Researcher: The target is an archaeal transcription regulator, a PadR N-terminal domain-containing protein, and the binder is a nanobody, numbered sequentially.

Target: MAYERLVEKITRENLWLYVMRLLMDRPMYAYEIRERISEEFGFEPATITVYVVLYAMEREGLLSSFKEESAGKKVARRYYRPTEKGIETFRRGVDLLKETARRLSPPG

Starting nanobody: QVQLVESGGGLVQAGGSLRLSCTASGYTFSELFMAWYRQAPGKERELVAAIFTDGETFYADSVKGRFTISRDNTKNTVSLQMDSLKPEDTAVYYCNAFEIYYYRISTDSFWGQGTQVTVSS

Computed backbone of the complex, before any changes:
């Protein structure tokens, strides 16, 4: 109930944080991002949700994308990478989480 | 209130092609995000392809290079061109439409009735 709602709010409903964290390591394409979220953070977003979040992040200017053709492959993949605004926004988001946890902690 | 009607399914031999079409009514089509899903017997429904309002497309790895999603905003249609079909592509194909709100899909997504695609070996 209350705890499960919190989990949903800080994972699936704020997927952009996890996407940004992964892309700060290197550019990735959407399927790879979805798999890495499962592996690294232990929850499984629906594939369409990852696509929607990537779309929204790019429209806000947190990400940019480019196509890269692999040698011997017919179809290029769309790769995403952070923007300067995206990295700054991510850092502010993490800082907010840290401060919130600190302020909620009991004295001692 | 969006109504979605699929057409173009059928029986085809492996290696063949089909073109699915989905016509939307009752809404401003150009503002809809469109997708094709499929469901084989005994399996979960899976995303096949999506086309967003800006024309950006996404494909499942299993169909990339063989399937092409497109949209025609003047005819309120989304199409799925399916080439080099395999028996594994046999499924009911569903047209899906949705809007987004900030970073999530609106809870009011819309589905067609489905059209059967059968690929014989």
């Amino acid at each position: 109930m209350a705890y499960e709602r919190l989990v949903e709010k800080i994972t699936r409903e704020n997927l952009w944080l996890y996407v940004m964290r992964l892309l700060m390591d290197r550019p990735m394409y959407a399927y790879e991002i979805r798999e890495r979220i499962s592996e690294e953070f232990g929850f499984e977003p629906a594939t369409i949700t990852v696509y929607v979040v990537l779309y929204a992040m790019e429209r806000e200017g947190l990400l940019s994308s480019f196509k890269e053709e692999s040698a011997g492959k017919k179809v290029a993949r769309r790769y995403y990478r952070p923007t300067e605004k995206g990295i700054e926004t991510f850092r502010r988001g993490v800082d907010l989480l840290k401060e919130t946890a600190r302020r909620l902690s009991p004295p001692g | 209130q969006v109504q979605l009607v699929e057409s173009g399914g059928g029986l085809v031999q492996a290696g063949g092609s089909l073109r699915l079409s989905c016509t939307a009514s009752g809404y401003t089509f150009s503002e809809l995000f469109m997708a094709w899903y499929r469901q084989a017997p005994g399996k979960e429904r899976e995303l096949v392809a999506a086309i967003f309002t800006d024309g950006e497309t996404f494909y499942a790895d299993s169909v990339k290079g063989r399937f092409t999603i497109s949209r025609d905003n003047t005819k309120n249609t989304v199409s799925l061109q399916m080439d080099s079909l395999k028996p594994e592509d046999t499924a009911v194909y569903y047209c899906n439409a949705f809007e987004i709100y900030y970073y999530r899909i609106s809870t009011d997504s819309f589905w067609g009735q489905g059209t059967q695609v059968t690929v014989s070996s």

Modeller: All structures and binding outcomes here are computed, and none is measured.

Researcher: What is the verdict on p.Glu56Arg + p.Phe58Asn + p.Tyr102Gly in the binder?

Modeller: Beneficial, by prediction, so this becomes the template. In CDR2, Glu56 pairs with the target's Arg78 but sits near its Glu58. Arg56 reverses that, bridging to Glu58 while facing a like charge in Arg78. Asn58 keeps the contact with the target's Tyr51, and CDR3 position 102 still only grazes its Ala56. Framework Asp61 loses a salt bridge to the target's Arg77. These exchanges don't clearly explain the gain.

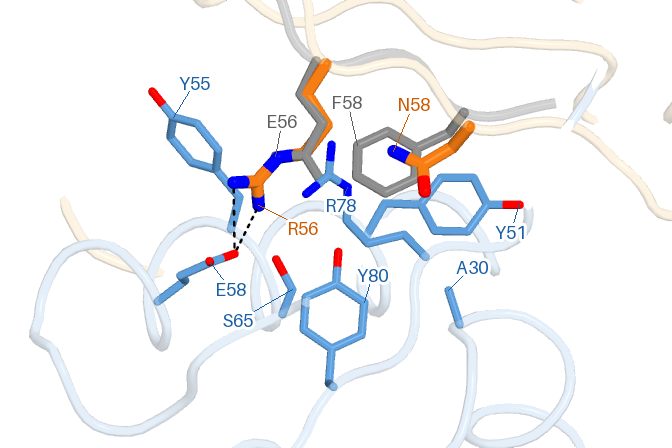
Mutations p.Glu56Arg + p.Phe58Asn near the target's Tyr51, Glu58 and Arg78, with old side chains gray, new ones orange and target residues blue. Here and below, any dashes link polar atoms that lie close in one sampled model; a bond that most other predictions lack is treated as absent in the text.

Researcher: What does p.Ala50Gly + p.Ile100Val + p.Tyr103Phe do to binding?

Modeller: Predicted binding becomes much weaker, with no reliable placement of the binder. In the template, CDR2 Ala50 skims the target's Ile48, and CDR3 Ile100 rests on its Val52 and Tyr55. Tyr103 lies against the target's Val53, Ala56 and Met57 and hydrogen-bonds to Glu60. Phenylalanine lacks the hydroxyl for that bond, though the two shortened side chains may also matter.

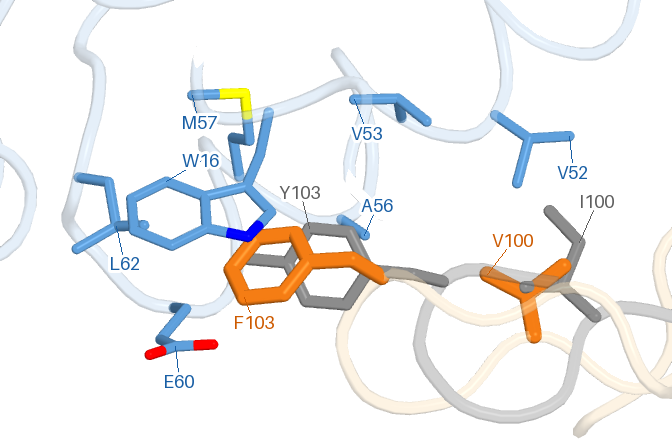
Mutations p.Tyr103Phe + p.Ile100Val with the target's Val52, Val53, Ala56, Met57 and Glu60.

Researcher: How would you describe the impact of p.Thr53Pro + p.Phe98Leu?

Modeller: Strongly negative, most likely, in the prediction. CDR3 Phe98 covers the target's Ile48 and Val52, whereas leucine reaches only Ile48. Pro53 and Ala50 gain contact with the target's Tyr55 and Tyr51 respectively, but proline may strain CDR2.

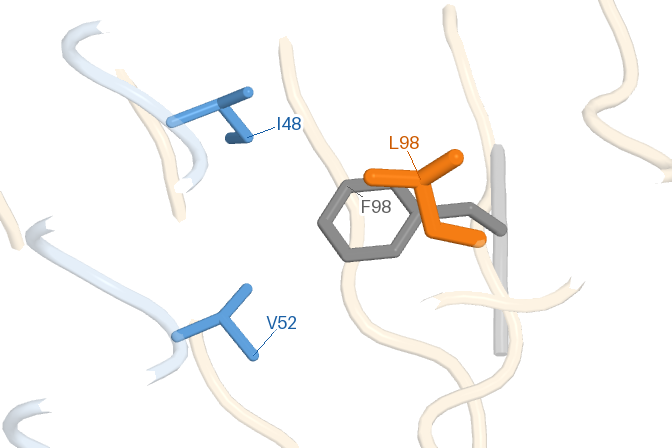
Mutation p.Phe98Leu beside the target's Ile48 and Val52.

Researcher: Which binds more tightly, p.Ala50Tyr + p.Asp54Phe + p.Tyr103Met or the template?

Modeller: The template, by a wide predicted margin, and the variant finds no dependable pose. Large rings replace Ala50 and CDR2 Asp54, which only brush the target's Ile48 and Tyr55, so crowding is possible. Methionine also gives up Tyr103's ring and its bond to the target's Glu60.

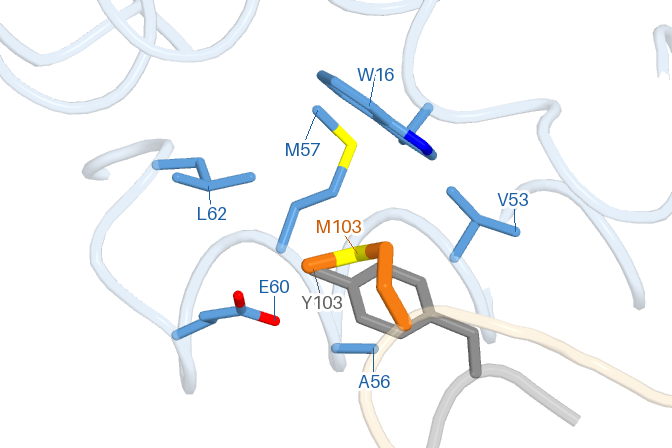
Mutation p.Tyr103Met with the target's Trp16, Val53, Ala56, Met57 and Glu60.

Researcher: Does p.Phe52Tyr + p.Tyr59Ser + p.Phe98Leu hold the target more firmly?

Modeller: No, far less firmly as modelled. CDR2 Phe52 nestles among the target's Tyr51, Val52 and Tyr55. Tyrosine adds a hydrogen bond to Tyr51's backbone but loses Val52, as does Leu98, although the binder's Phe33 picks it up. Ser59 lacks the backbone hydrogen bond that Tyr59 makes to the target's Tyr51.

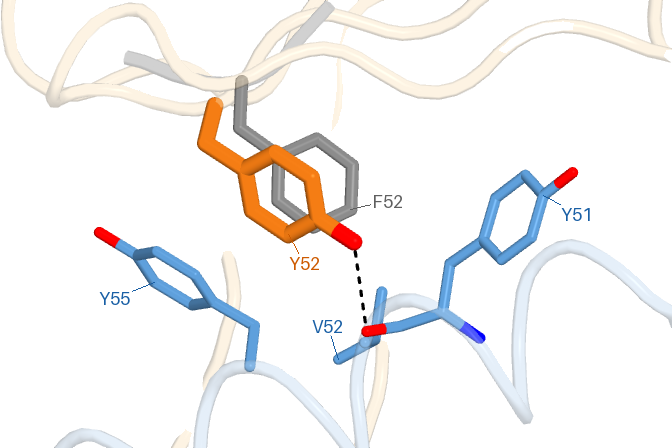
Mutation p.Phe52Tyr among the target's Tyr51, Val52 and Tyr55.

Researcher: And the verdict on p.Tyr59Ile + p.Phe98Tyr + p.Gly102Ser?

Modeller: Very detrimental, the prediction says. Neither Ile59 nor Tyr98 keeps a consistent hold on the target, while Ser102 stays peripheral. The binder's Phe33 moves from the target's Tyr55 to Ile48, and Asp61 leaves the target's Tyr31, suggesting that the binder sits differently.

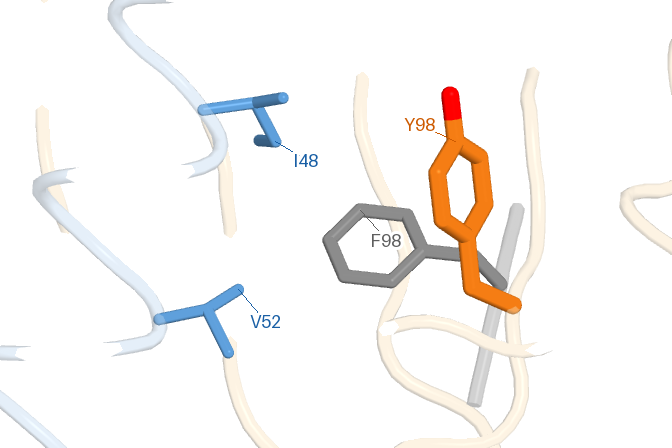
Mutation p.Phe98Tyr near the target's Ile48 and Val52.

Researcher: What consequence does p.Phe33Leu + p.Ala50Thr have?

Modeller: Predicted binding becomes stronger, and both mutations join the template. In CDR1, Leu33 meets the target's Ile48, whereas phenylalanine leans on Tyr55. Thr50 reaches the target's Tyr51, where alanine only skims Ile48. Modest side chains may fit this helix face better, even though the binder's Phe98 and Ile100 both let go of Val52.

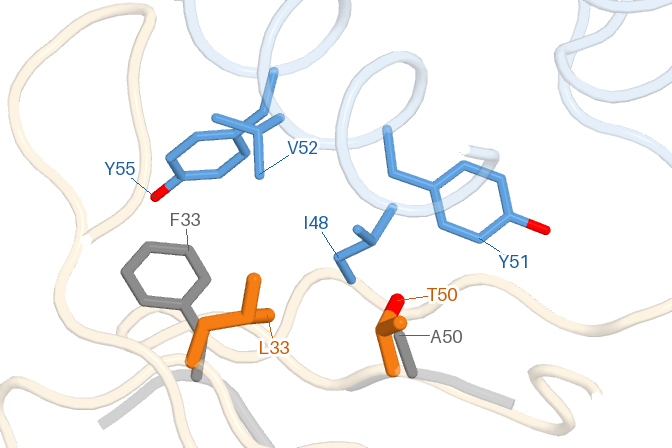
Mutations p.Phe33Leu + p.Ala50Thr against the target's Ile48, Tyr51, Val52 and Tyr55.

Researcher: How would you rate p.Leu33Asn + p.Arg56Glu + p.Ile105Pro?

Modeller: Its predicted effect is most likely negligible, so the template stays. Asn33 loses the target's Ile48, but CDR3 Pro105 keeps isoleucine's contacts with Ile48 and Val52. Glu56 switches the salt bridge back to the target's Arg78, touches Tyr55 and hydrogen-bonds to Tyr80, at the cost of sitting near Glu58. The binder's Phe98 and Ile100 regain Val52, and Tyr59 its bond to Tyr51. Gains and losses may cancel.

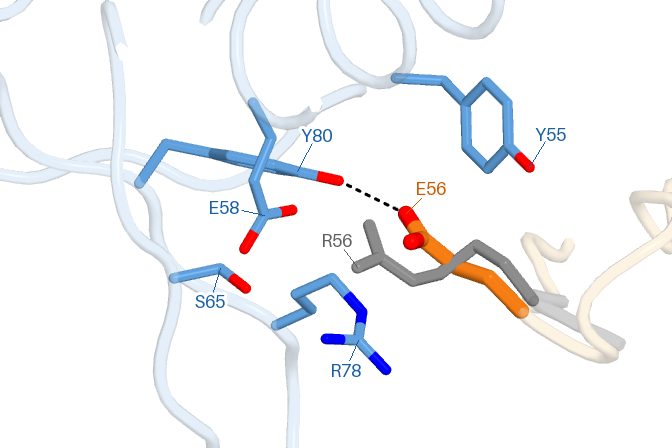
Mutation p.Arg56Glu with the target's Tyr55, Glu58, Arg78 and Tyr80.

Researcher: Between p.Phe52Gly + p.Arg104Gly and the template, which binds more tightly?

Modeller: The template is predicted to, by far, and the variant's position is unresolved. Removing CDR3 Arg104 should relieve repulsion from the target's Lys9, but Gly52 leaves nothing to fill the space among the target's Tyr51, Val52 and Tyr55. Both glycines could also loosen their loops.

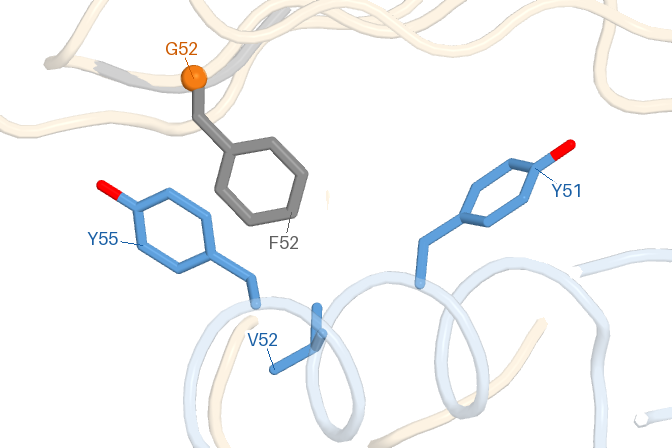
Mutation p.Phe52Gly, laid onto the template's pose, by the target's Tyr51, Val52 and Tyr55.

Researcher: I'm curious whether p.Asp54Tyr + p.Ile105Lys gives a firmer grip.

Modeller: No, the expected grip is much looser, with no trustworthy pose. In this template, Asp54 touches and hydrogen-bonds to the target's Tyr55, an arrangement a bulky ring may not reproduce. Lys105 brings a charge to where isoleucine covers the target's nonpolar Ile48 and Val52, which is plausibly costly.

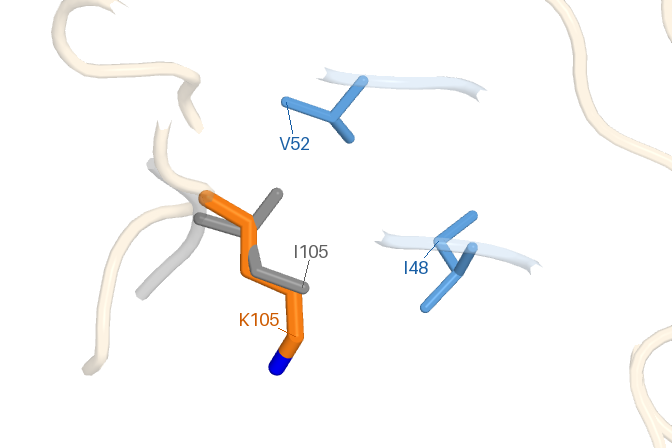
Mutation p.Ile105Lys beside the target's Ile48 and Val52.

Researcher: Your verdict on p.Gly102Lys + p.Tyr103Ile?

Modeller: Heavily detrimental in the model, which cannot settle on a complex. Lysine adds length and charge where Gly102 just grazes the target's Val52 and Ala56. Isoleucine remains hydrophobic, but lacks Tyr103's flat ring and cannot hydrogen-bond through its side chain to the target's Glu60.

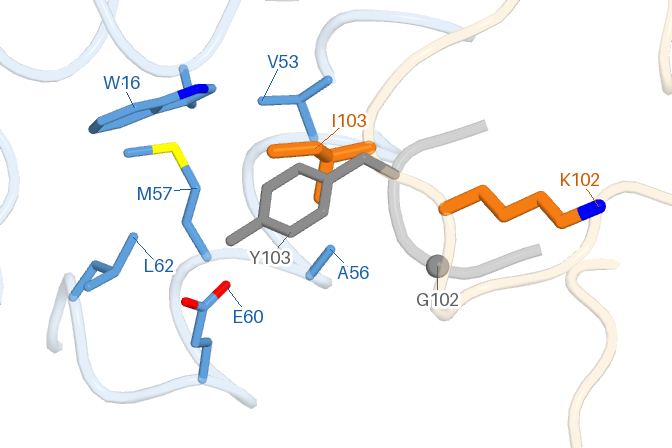
Mutations p.Tyr103Ile + p.Gly102Lys with the target's Val53, Ala56, Met57 and Glu60.

Researcher: What happens to binding with p.Phe98Arg + p.Ile105Phe?

Modeller: Predicted binding is essentially unchanged, and the template stands. Arg98 gives up phenylalanine's contact with the target's Ile48 and finds no lasting replacement. Phe105 keeps the target's Val52 and trades Ile48 for Thr49. Phe98 thus seems dispensable in this combination, and position 105 accepts another nonpolar shape.

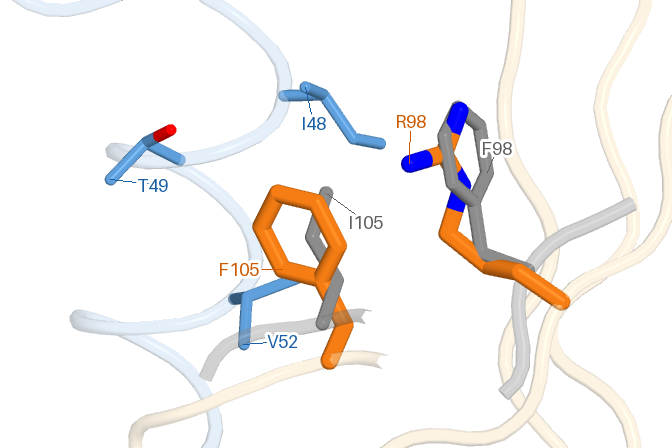
Mutations p.Ile105Phe + p.Phe98Arg near the target's Ile48, Thr49 and Val52.

Researcher: How would you describe the impact of p.Arg56Tyr + p.Asn58Phe?

Modeller: Positive, most likely, by prediction, making this the new template. Tyr56 lies against the target's Tyr55 and Arg78 and hydrogen-bonds to Glu58, Arg78 and Tyr80. A neutral side chain whose hydroxyl both donates and accepts can plausibly serve these oppositely charged neighbours without repelling either. Restored Phe58 extends beyond the target's Tyr51 to Ala30 and Leu54, and the binder's Thr57 gains a backbone hydrogen bond to Arg78. Either mutation, or both, could account for the gain.

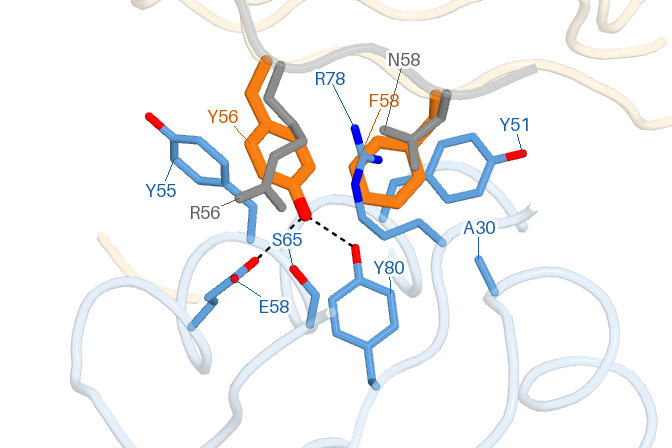
Mutations p.Arg56Tyr + p.Asn58Phe with the target's Ala30, Tyr51, Tyr55, Glu58, Arg78 and Tyr80.

Researcher: Compare p.Leu33Phe + p.Tyr56Gln + p.Gly102Phe with the template. Which binds more tightly?

Modeller: The template, with a large predicted lead. Gln56 is also neutral and polar, yet keeps only the target's Arg78, hinting that tyrosine's ring and reach matter. Phe33 swings from the target's Ile48 to Tyr55, and Phe102 hardly engages. The binder's Thr53 and Ile100 gain contacts, but Asp54 and Thr57 lose their hydrogen bonds, and Phe58 loses the target's Leu54.

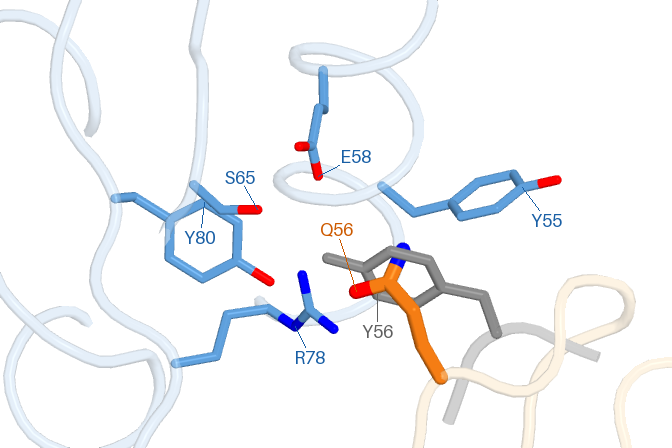
Mutation p.Tyr56Gln with the target's Tyr55, Glu58, Arg78 and Tyr80.

Researcher: Would p.Phe52Leu + p.Asp54Asn leave the target more firmly bound?

Modeller: No, much less firmly in the prediction. Leu52 retains the target's Tyr55 but misses Tyr51 and Val52. Uncharged Asn54 loses both aspartate's salt bridge to the target's Arg59 and its hydrogen bond to Tyr55, to which the binder's Thr53 now bonds. Nearby, Tyr56 slips from the target's Tyr55 and Tyr80, and Thr57 from Arg78. Conservative substitutions appear to unsettle much of CDR2.

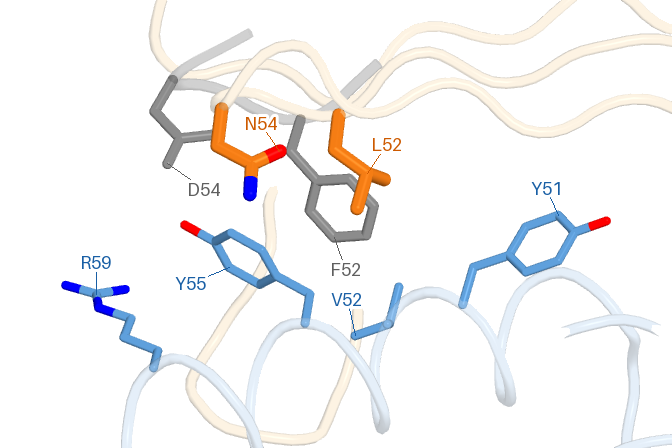
Mutations p.Phe52Leu + p.Asp54Asn by the target's Tyr51, Val52, Tyr55 and Arg59.

Researcher: What is the verdict on p.Phe52Trp + p.Tyr103Leu?

Modeller: Severely detrimental as computed, without a credible pose. Tryptophan may be too large for Phe52's place among the target's Tyr51, Val52 and Tyr55. Leucine replaces a tyrosine that here spans the target's Trp16, Val53, Ala56 and Met57 and bonds to Glu60. Either change could be responsible.

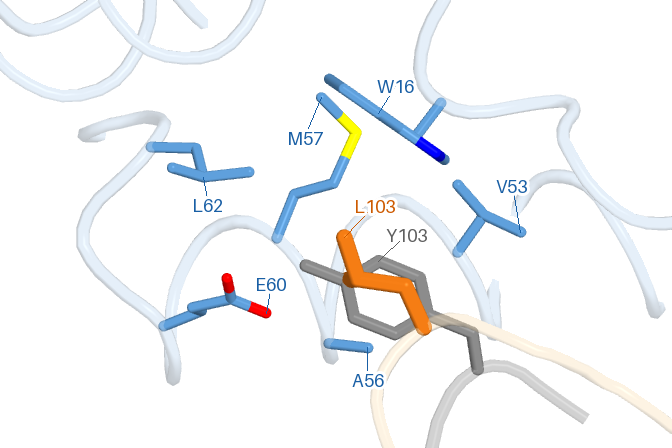
Mutation p.Tyr103Leu with the target's Trp16, Val53, Ala56, Met57 and Glu60.

Researcher: What consequence does p.Tyr56Glu + p.Thr57Tyr have?

Modeller: Predicted binding becomes weaker. Glu56 still touches the target's Tyr55 and forms a salt bridge with Arg78, but the hydrogen bonds to Glu58 and Tyr80 disappear. Tyr57 loses the backbone bond to Arg78 and only brushes the target's Lys67. The charge pair apparently cannot replace that wider network.

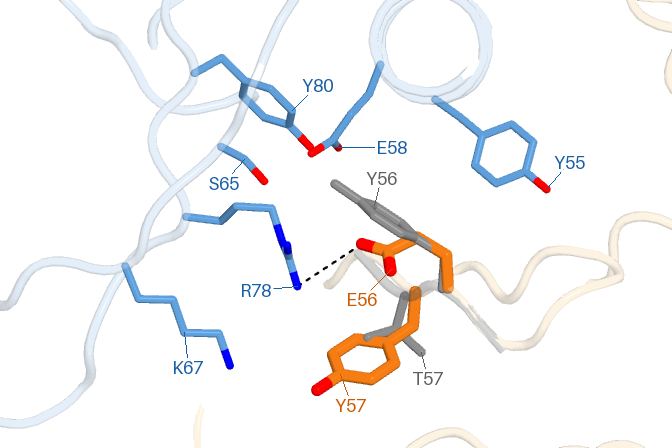
Mutations p.Tyr56Glu + p.Thr57Tyr near the target's Tyr55, Glu58, Lys67, Arg78 and Tyr80.

Researcher: How would you judge p.Phe52Tyr + p.Asp54Pro + p.Phe58Tyr?

Modeller: Most likely very negative, and the prediction yields no convincing pose. Hydroxyls are added to rings that fit against the target, Phe52 at Tyr51, Val52 and Tyr55, and Phe58 at Ala30, Tyr51 and Leu54. Burying them could be costly. Proline also removes Asp54's polar links to the target's Tyr55 and Arg59 and constrains the loop.

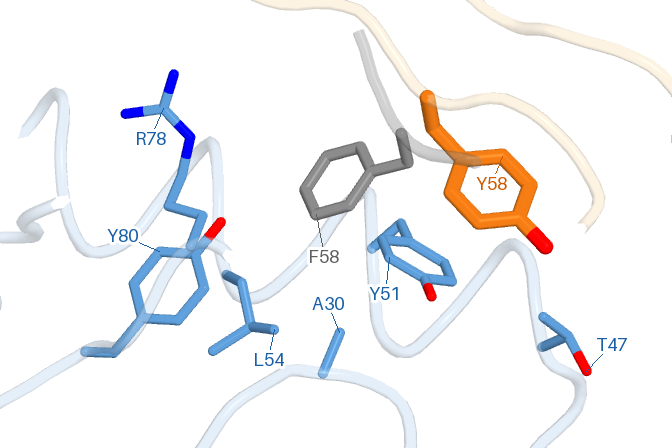
Mutation p.Phe58Tyr with the target's Ala30, Tyr51 and Leu54.

Researcher: Which design comes out best overall?

Modeller: The template from the p.Arg56Tyr + p.Asn58Phe step. Relative to the start it carries p.Phe33Leu + p.Ala50Thr + p.Glu56Tyr + p.Tyr102Gly, with Phe58 restored. It is predicted to bind far better than the starting nanobody, through a confidently modelled interface.

Final nanobody: QVQLVESGGGLVQAGGSLRLSCTASGYTFSELLMAWYRQAPGKERELVATIFTDGYTFYADSVKGRFTISRDNTKNTVSLQMDSLKPEDTAVYYCNAFEIYGYRISTDSFWGQGTQVTVSS

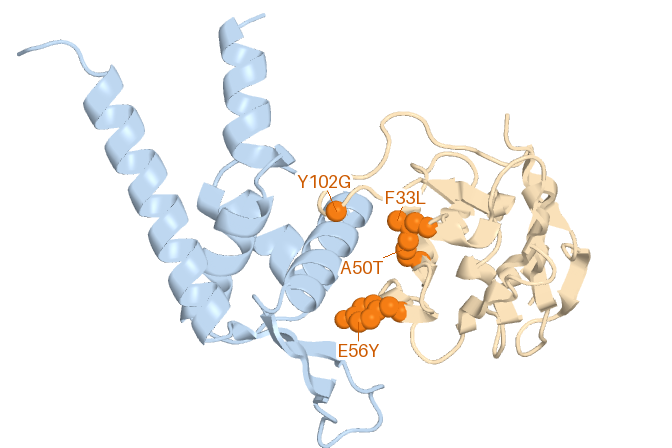
The whole final complex, with the target pale blue, the binder pale orange and side chains that differ from the start as orange spheres.

Researcher: What does this target want from a binder?

Modeller: The predictions favor close, mostly hydrophobic coverage of the target's helix around Ile48, Tyr51, Val52 and Tyr55. The binder supplies it with Phe52, Phe58, the smaller Leu33 and Thr50, and framework Leu47. Position 105 suits a nonpolar side chain, with isoleucine, proline and phenylalanine all appearing tolerable.

Around that core, they favor Tyr103, with its ring on the target's Trp16 and Met57 patch and its hydroxyl at Glu60, and Tyr56 linking the target's Glu58, Arg78 and Tyr80. The binder's Asp54 and framework Asp61 pair with the target's Arg59 and Arg77, while Thr57's backbone holds Arg78.

They argue against replacing the binder's Phe52, Asp54 or Tyr103, even conservatively, since every variant doing so fares far worse. Lysine at 105 and a large ring at 50 also look risky. Because mutations always come in groups, these preferences for individual positions remain inferences.